A minibinder for an HTH asnC-type domain-containing protein

A histidine on a short helical stretch, beside the exposed edge of a beta strand, marked the binding site on this target, an HTH asnC-type domain-containing protein from Pseudomonadota. Everything said here about binding, structures and outcomes alike, was computed rather than measured.

The target sequence was: MDRFDIALLEALQSDSRRSMNELGEQIGLSSSACHRRIRALEDAGMIEGYAARLDPAALGLTLQAFVEISLTSQSREAMERFESAVAGFPEILECHLMAGQADYLLRVAAADLKGFDAVHRDCLARLPGVSAIRTSFAIRRIRDWRGYRLRDLPI

The 65-residue starting binder was: MSKITIEFEAKNGGPVRIDIDLENESFSVAMEGADDEESKKEYIEIFKKARELYEKKLEEWLASQ

This is the structural model for those sequences.
Amino acid sequence: MDRFDIALLEALQSDSRRSMNELGEQIGLSSSACHRRIRALEDAGMIEGYAARLDPAALGLTLQAFVEISLTSQSREAMERFESAVAGFPEILECHLMAGQADYLLRVAAADLKGFDAVHRDCLARLPGVSAIRTSFAIRRIRDWRGYRLRDLPI
Amino acid sequence: MSKITIEFEAKNGGPVRIDIDLENESFSVAMEGADDEESKKEYIEIFKKARELYEKKLEEWLASQ
């Protein structure tokens, strides 16, 4: 991966709707060279895909919660059952296996505090093998997702 | 005054902790022993009651400002 590939990745992280001609002018590549390099980055799995970023406030999803889950058992089988169930609940926006006191950290959004009652009932209560639950709310989002810093990659 | 902690043992589960932070307009509910249907239903009910308490206390606190 060379300096042109890095520049393409930086530009795409910021705005992926630019034309190949616009990218080429910014980076110093022909339109066809941009297309070939982007295709190669996609084929190599460096680019996972493209999607719109939505504004939660405009959608009425003004409340974010983080849910800490501990399982009764940390066996491979118990974790696989839990993780498989998580995949079936679109209410769960993110799920991470954690090092620390809780086994998993989930992110969930709702319109308001009463909206979380439904998430608890319809989603979280149905997750298997849970021994402990802690629900906490994000008070304020200080910094939005801005992409990875690509300048000093370890690869 | 602005932070309230409530701890008790659930009927069908284990220890419960509710933390309310009125100044930051937030709260959290944690429960251990949430491993069967009855304890999960109890967690849901505890969360609802904690929310109602939070809403009441927040209203009172804002009125006192």

In the starting model, the binder's third strand and the loop after it ran along target residues 130 to 139, with backbone hydrogen bonds from binder V29, M31, G33, A34 and D35. The binder's first helix covered the neighbouring surface. Its Y43, I44 and F47 surrounded the histidine, target H120, while its K40 reached the target backbone and its R51 formed a salt bridge with target D117. All replacements below were in the binder, each set made on the best design so far.

The first design combined Y43->N, I44->M and F47->L, and came out far behind the start in the prediction. All three original helix residues had touched target H120, and F47 had also lain against target F116, T135 and F137. The new binder could not be placed reliably. Losing two aromatic rings at once was a plausible cause, though no single replacement could be blamed.

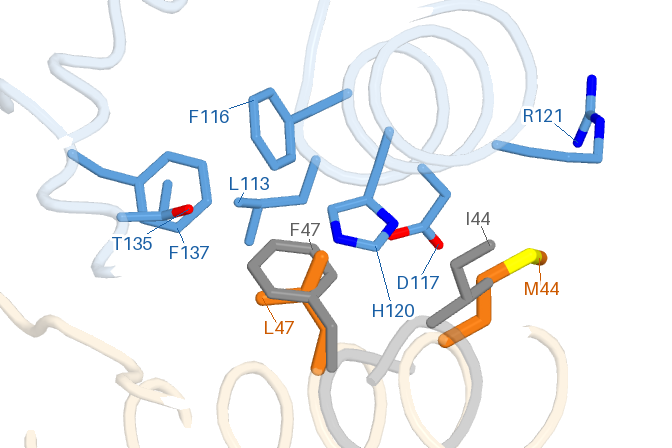
Binder F47->L and I44->M near target F116, H120 and F137, with old side chains gray, new ones orange and target residues blue. In every panel, a dashed line is a polar contact in that particular model; the text goes by what most predictions agree on, which may be fewer bonds.

With A34->L, D35->E and K48->E, the design came out ahead in the prediction, and all three were carried forward. In the loop, L34 kept the backbone bond to target S131 and spread across target V130 to I133, suggesting that the larger hydrophobic side chain covered more useful surface. The other changes looked less helpful: E35 lost the backbone bond to target V130, and E48 put a negative charge near target D117.

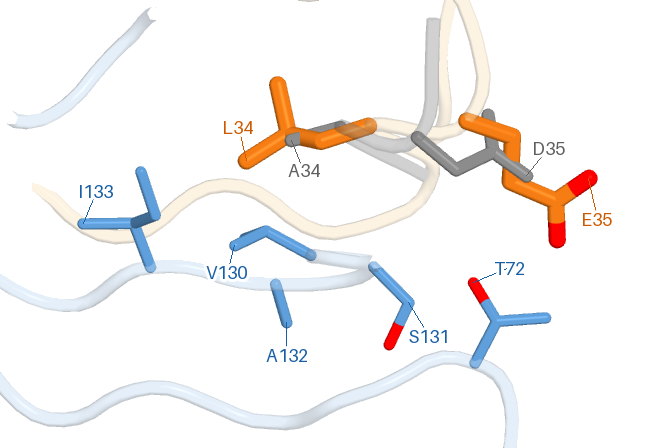
Binder A34->L and D35->E beside target T72 and V130 to I133.

F27->L, L34->F and F47->Y were together predicted to destabilize the complex. On the strand, L27 still met target F137 but no longer reached L113. F34 shifted toward target A125 and gave up the backbone bond to S131, while Y47 lost target T135 and F137. Each replacement was chemically modest, so shape probably mattered as well as hydrophobicity.

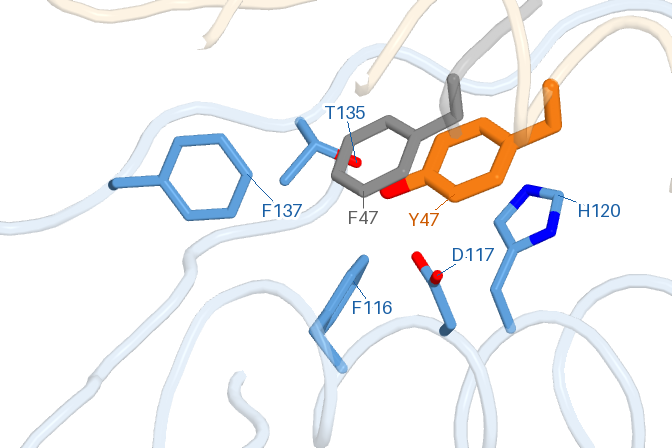
Binder F47->Y among target F116, D117, H120, T135 and F137.

The helix pair F47->V and E48->D also fell behind in the prediction. Valine only grazed target D117, where the phenyl ring had spanned the target's helix and strand. Since D48 left a negative charge near D117, as before, the missing ring was the likelier explanation.

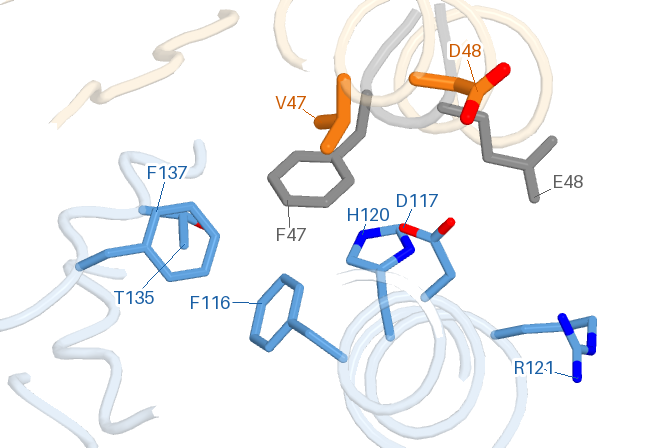
Binder F47->V and E48->D facing target F116, D117, H120 and F137.

S26->T and A30->E, both on the third strand, were predicted to stabilize the complex and became part of the best design so far. Their partners stayed the same, target I139 for T26 and target R134 for E30. Threonine generally suits a beta strand, and glutamate may have complemented the arginine's charge, although the model showed no salt bridge.

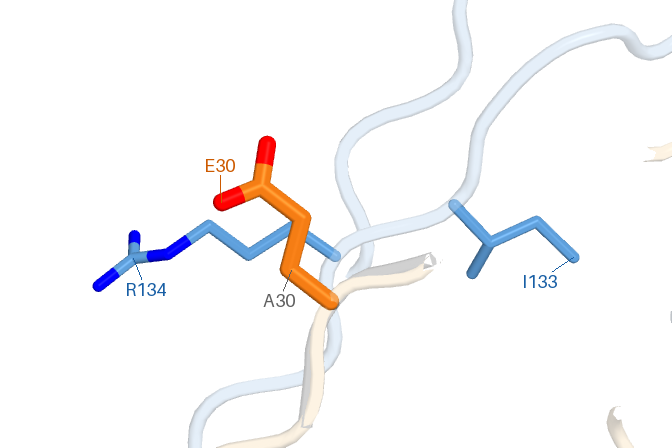
Binder A30->E next to target I133 and R134.

A design with I44->R and F47->M came out far behind in the prediction. I44 had rested on target R121 and A125, and F47 on the patch around target H120, but afterwards there was no trustworthy binding arrangement to inspect. An arginine near R121 might have been repelled, and flexible methionine might have been a poor substitute for a flat ring.

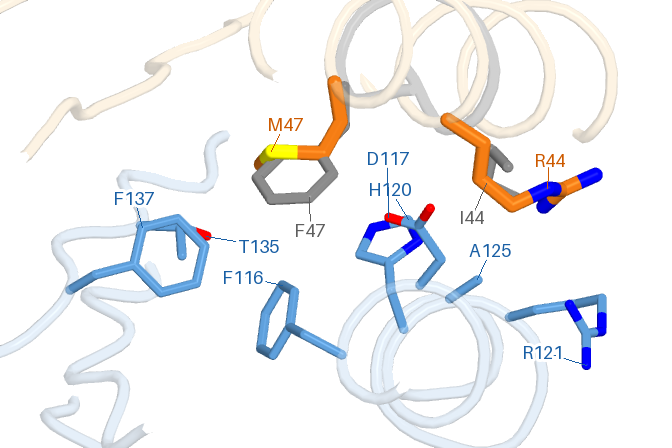
Binder F47->M and I44->R with target F116, H120, R121, A125 and F137.

The prediction put T26->N, E32->V and Y43->L behind the best design so far. N26 gained a hydrogen bond to the backbone of target F137, and V32 stayed on target A132. L43 still touched target H120 and I133 but could not make tyrosine's hydrogen bonds to H120 and T135. Binder F47 lost contact with those same two residues, so the tyrosine may also have helped seat its neighbour.

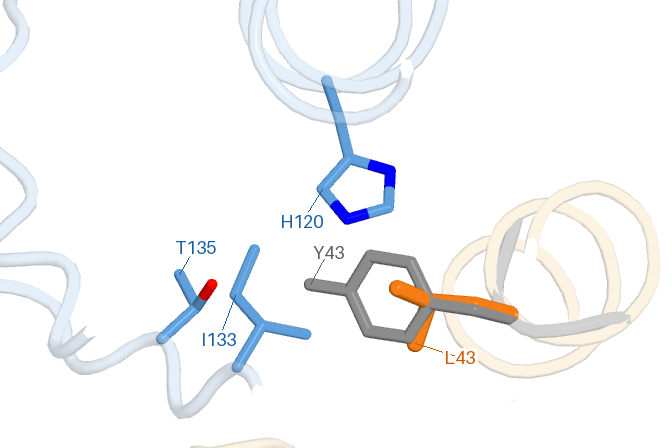
Binder Y43->L beside target H120, I133 and T135.

Two strand glutamines, F27->Q and E30->Q, were predicted to destabilize the complex. Q27 retained target F137 but lost L113, as leucine had. Q30 still lay against target R134, now without an opposing charge. Either could have contributed, and farther away the hydrogen bonds from binder K40 to target L127 and from binder Y43 to target T135 disappeared.

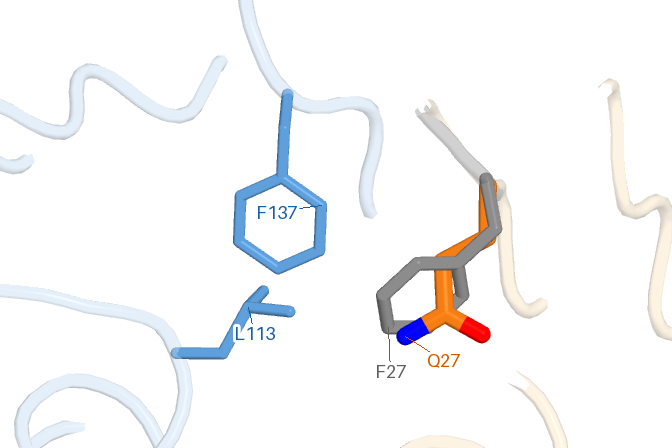
Binder F27->Q with target L113 and F137.

E35->D with R51->N produced a large predicted destabilization. Loop position 35 was only marginally in contact with either side chain. On the helix, N51 kept target L113 but lost arginine's salt bridge to D117, and binder Y54 came away from L113. The lost charge pair seemed the most likely contributor.

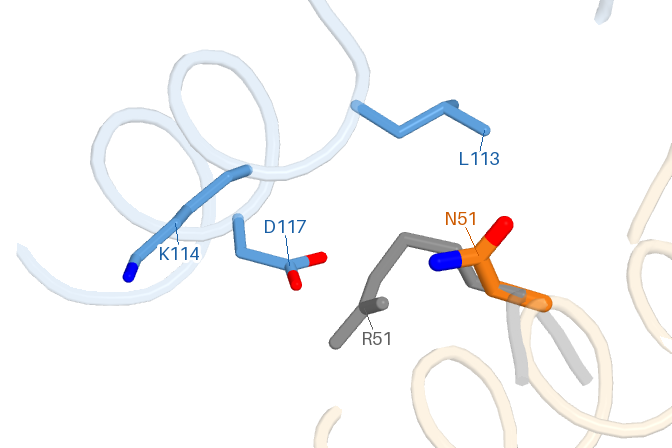
Binder R51->N near target L113, K114 and D117.

Next came E48->N and E55->V, which finished far behind in the prediction. N48 removed the like-charge pairing with target D117 and scarcely reached it, while V55 lost what had been only a glancing contact with target L113. These small contact changes did not explain so large a setback.

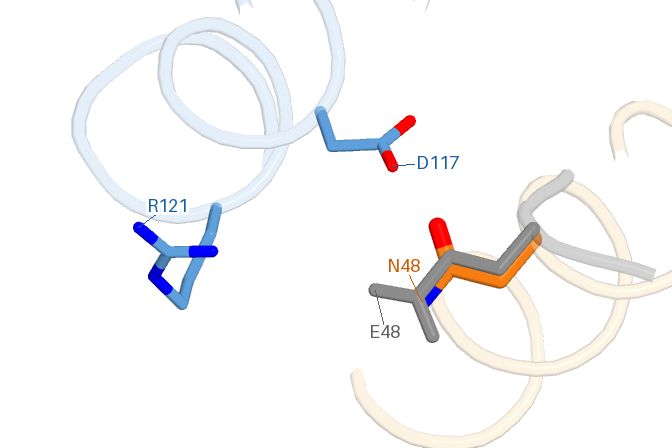
Binder E48->N opposite target D117 and R121.

The combination E32->L, E48->F and Y54->H was predicted to make the complex less stable. L32 had a looser hold on target A132, and F48 merely brushed target D117, so neither new hydrophobic group found much to cover. H54 lacked the steady contact that tyrosine had made with target L113. Several small losses may have added up.

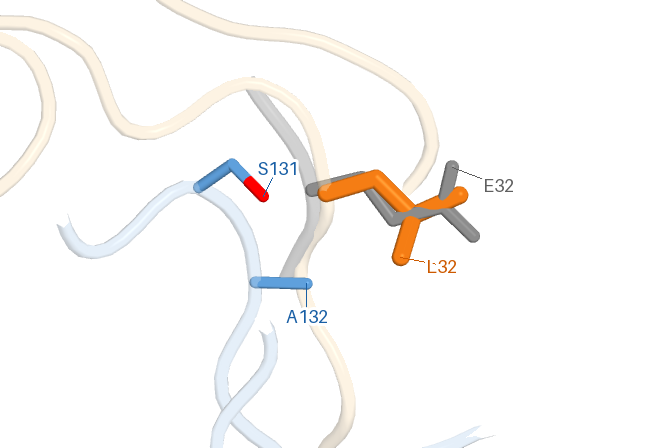
Binder E32->L alongside target S131 and A132.

K40->R and E48->K left the prediction essentially level, and the pair was not kept. R40 made the same hydrogen bond to the backbone of target L127 as lysine had. K48 offered target D117 an opposite charge but hardly touched it, which may be why removing the apparent repulsion brought no net gain.

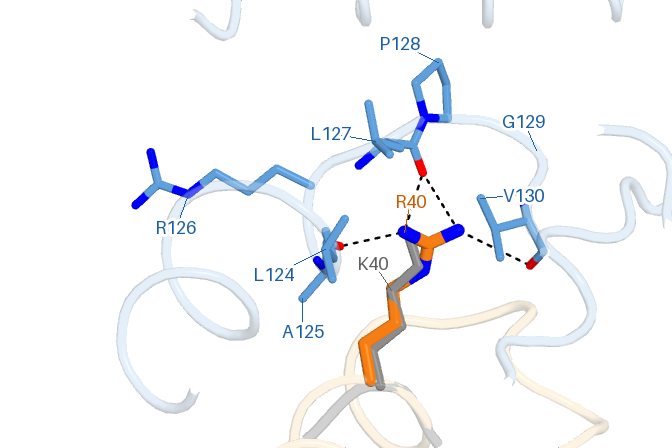
Binder K40->R by target residues L124 to V130.

With N24->L and I44->V, the design moved ahead in the prediction and became the best so far. In the loop before the strand, L24 met target I139 as asparagine had, plausibly as a better hydrophobic match. The smaller V44 kept target R121 and let go of A125. Binder K40 now rested on A125, and binder F47 and E48 on target D117, so the helix may have settled a little differently.

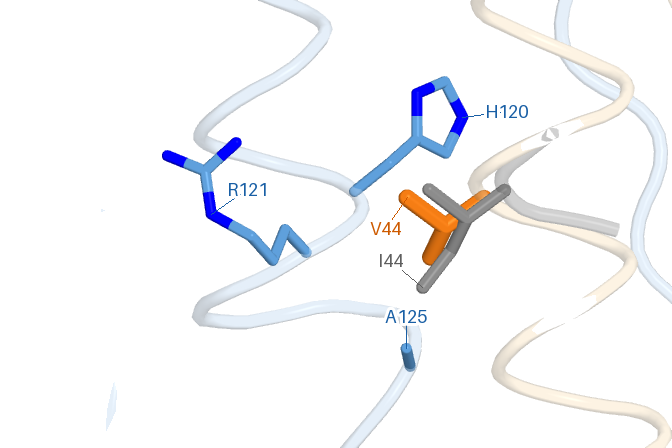
Binder I44->V near target H120, R121 and A125.

V29->L and R51->D came out behind in the prediction. L29 preserved the strand's backbone bond to target T135. D51, however, replaced the salt bridge to target D117 with two neighbouring negative charges and lost contact with target K114, making it the more obvious suspect.

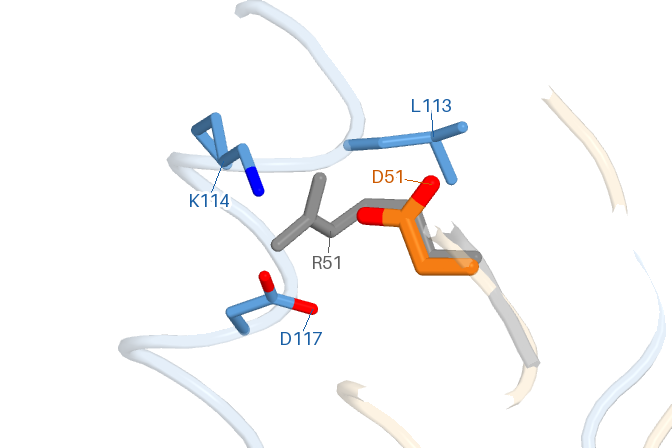
Binder R51->D with target L113, K114 and D117.

Pairing E32->D with R51->E was likewise predicted to destabilize the complex. D32 stayed against target A132, while E51 set a like charge beside target D117, and binder F47 and E48 no longer lay against that aspartate. Every replacement of R51 had removed the salt bridge. The design with neutral asparagine had fallen further than either acidic one, so repulsion alone could not account for the pattern.

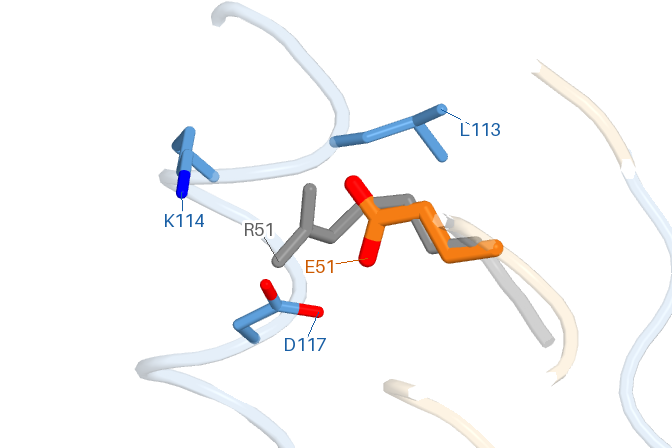
Binder R51->E facing target L113, K114 and D117.

E37->P and K40->R were predicted to stabilize the complex, and both were carried forward. This time R40 hydrogen-bonded to the backbone of target A125, L127 and V130, where lysine had bonded only to L127; a guanidinium group can serve several carbonyls at once. Position 37 made no lasting target contact before or after, but proline may have steadied the start of the helix. Because R40 had earlier brought no gain alongside K48, any benefit probably depended on its surroundings. The gain came despite loss of the bond between binder Y43 and target T135.

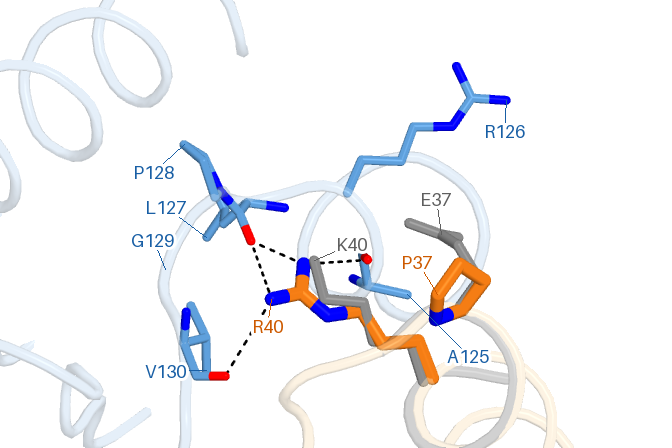
Binder K40->R and E37->P beside target A125 to V130.

The asparagine replacements E35->N and R40->N put the design behind in the prediction. The shorter N40 kept the backbone bond to target A125 but lost those to L127 and V130, and N35 gave up glutamate's contact with target S131. This fitted the idea that the target loop was best engaged by a long side chain with several hydrogen-bond donors.

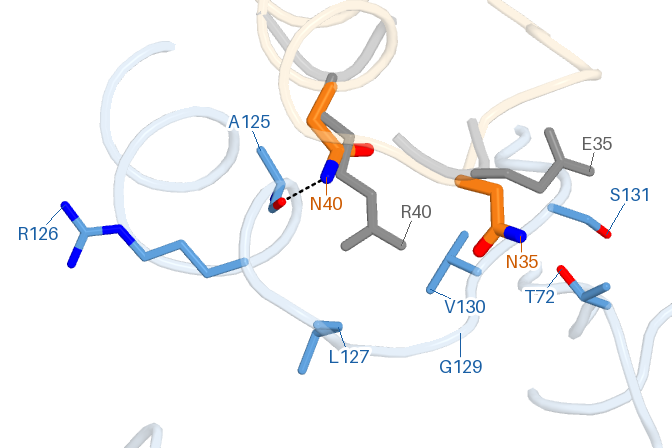
Binder R40->N and E35->N with target A125, L127, V130 and S131.

For L34->H with E48->Q, the predicted destabilization was large. H34 had no stable contact where leucine had covered target V130 to I133 and bonded to the S131 backbone. Nearby, binder E35 lost target S131 and binder R40 lost its bond to target V130, suggesting that the binder loop had come loose. Q48 only skimmed target D117, and its share could not be separated.

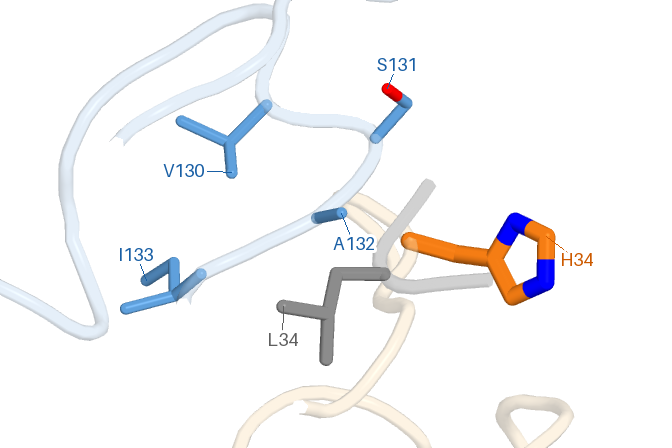
Binder L34->H near target V130, S131, A132 and I133.

The best design overall was therefore the one that added E37->P and K40->R to the earlier N24->L, S26->T, A30->E, A34->L, D35->E, I44->V and K48->E. It came out far ahead of the start in the prediction, with a confidently modelled interface.

Its sequence was: MSKITIEFEAKNGGPVRIDIDLELETFSVEMEGLEDPESRKEYVEIFEKARELYEKKLEEWLASQ

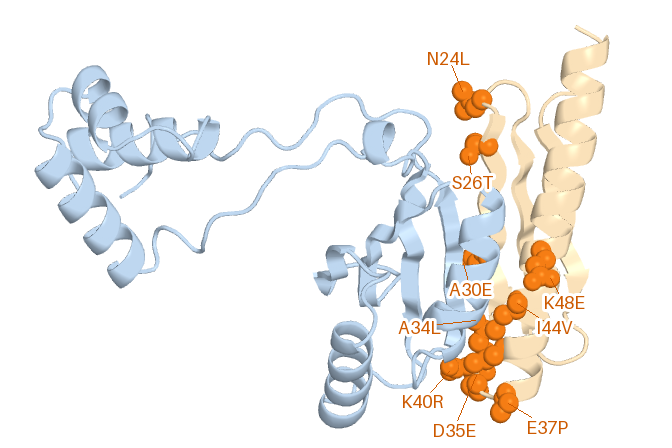
The whole final complex, with the target pale blue, the binder pale orange and side chains that differ from the start as orange spheres.

For this target, the predictions favored a binder that paired with the exposed strand, using backbone hydrogen bonds from positions 29, 31, 33 and 34 to target T135, I133 and S131. Along that segment they favored phenylalanine at 27, bridging target L113 and F137, and leucine at 34, covering target V130 to I133. Leucine at 24 and threonine at 26 against target I139, and glutamate at 30 against target R134, also belonged to designs that advanced.

On the binder helix, they favored tyrosine at 43 and phenylalanine at 47 around target H120, a compact hydrophobic residue at 44, and tyrosine at 54 against target L113. Two arginines flanked the central rings, with R40 bonding to the target backbone from A125 to V130 and R51 pairing with target D117.

The predictions went against designs that replaced the rings at binder 27, 43, 47 or 54, put phenylalanine or histidine at 34, shortened 40, or removed the positive charge at 51. Binder position 48 followed no simple charge rule, since glutamate remained there despite the nearby target D117. As replacements always came in groups, these preferences were inferred from combinations, with the most repeated support for keeping F47 and R51.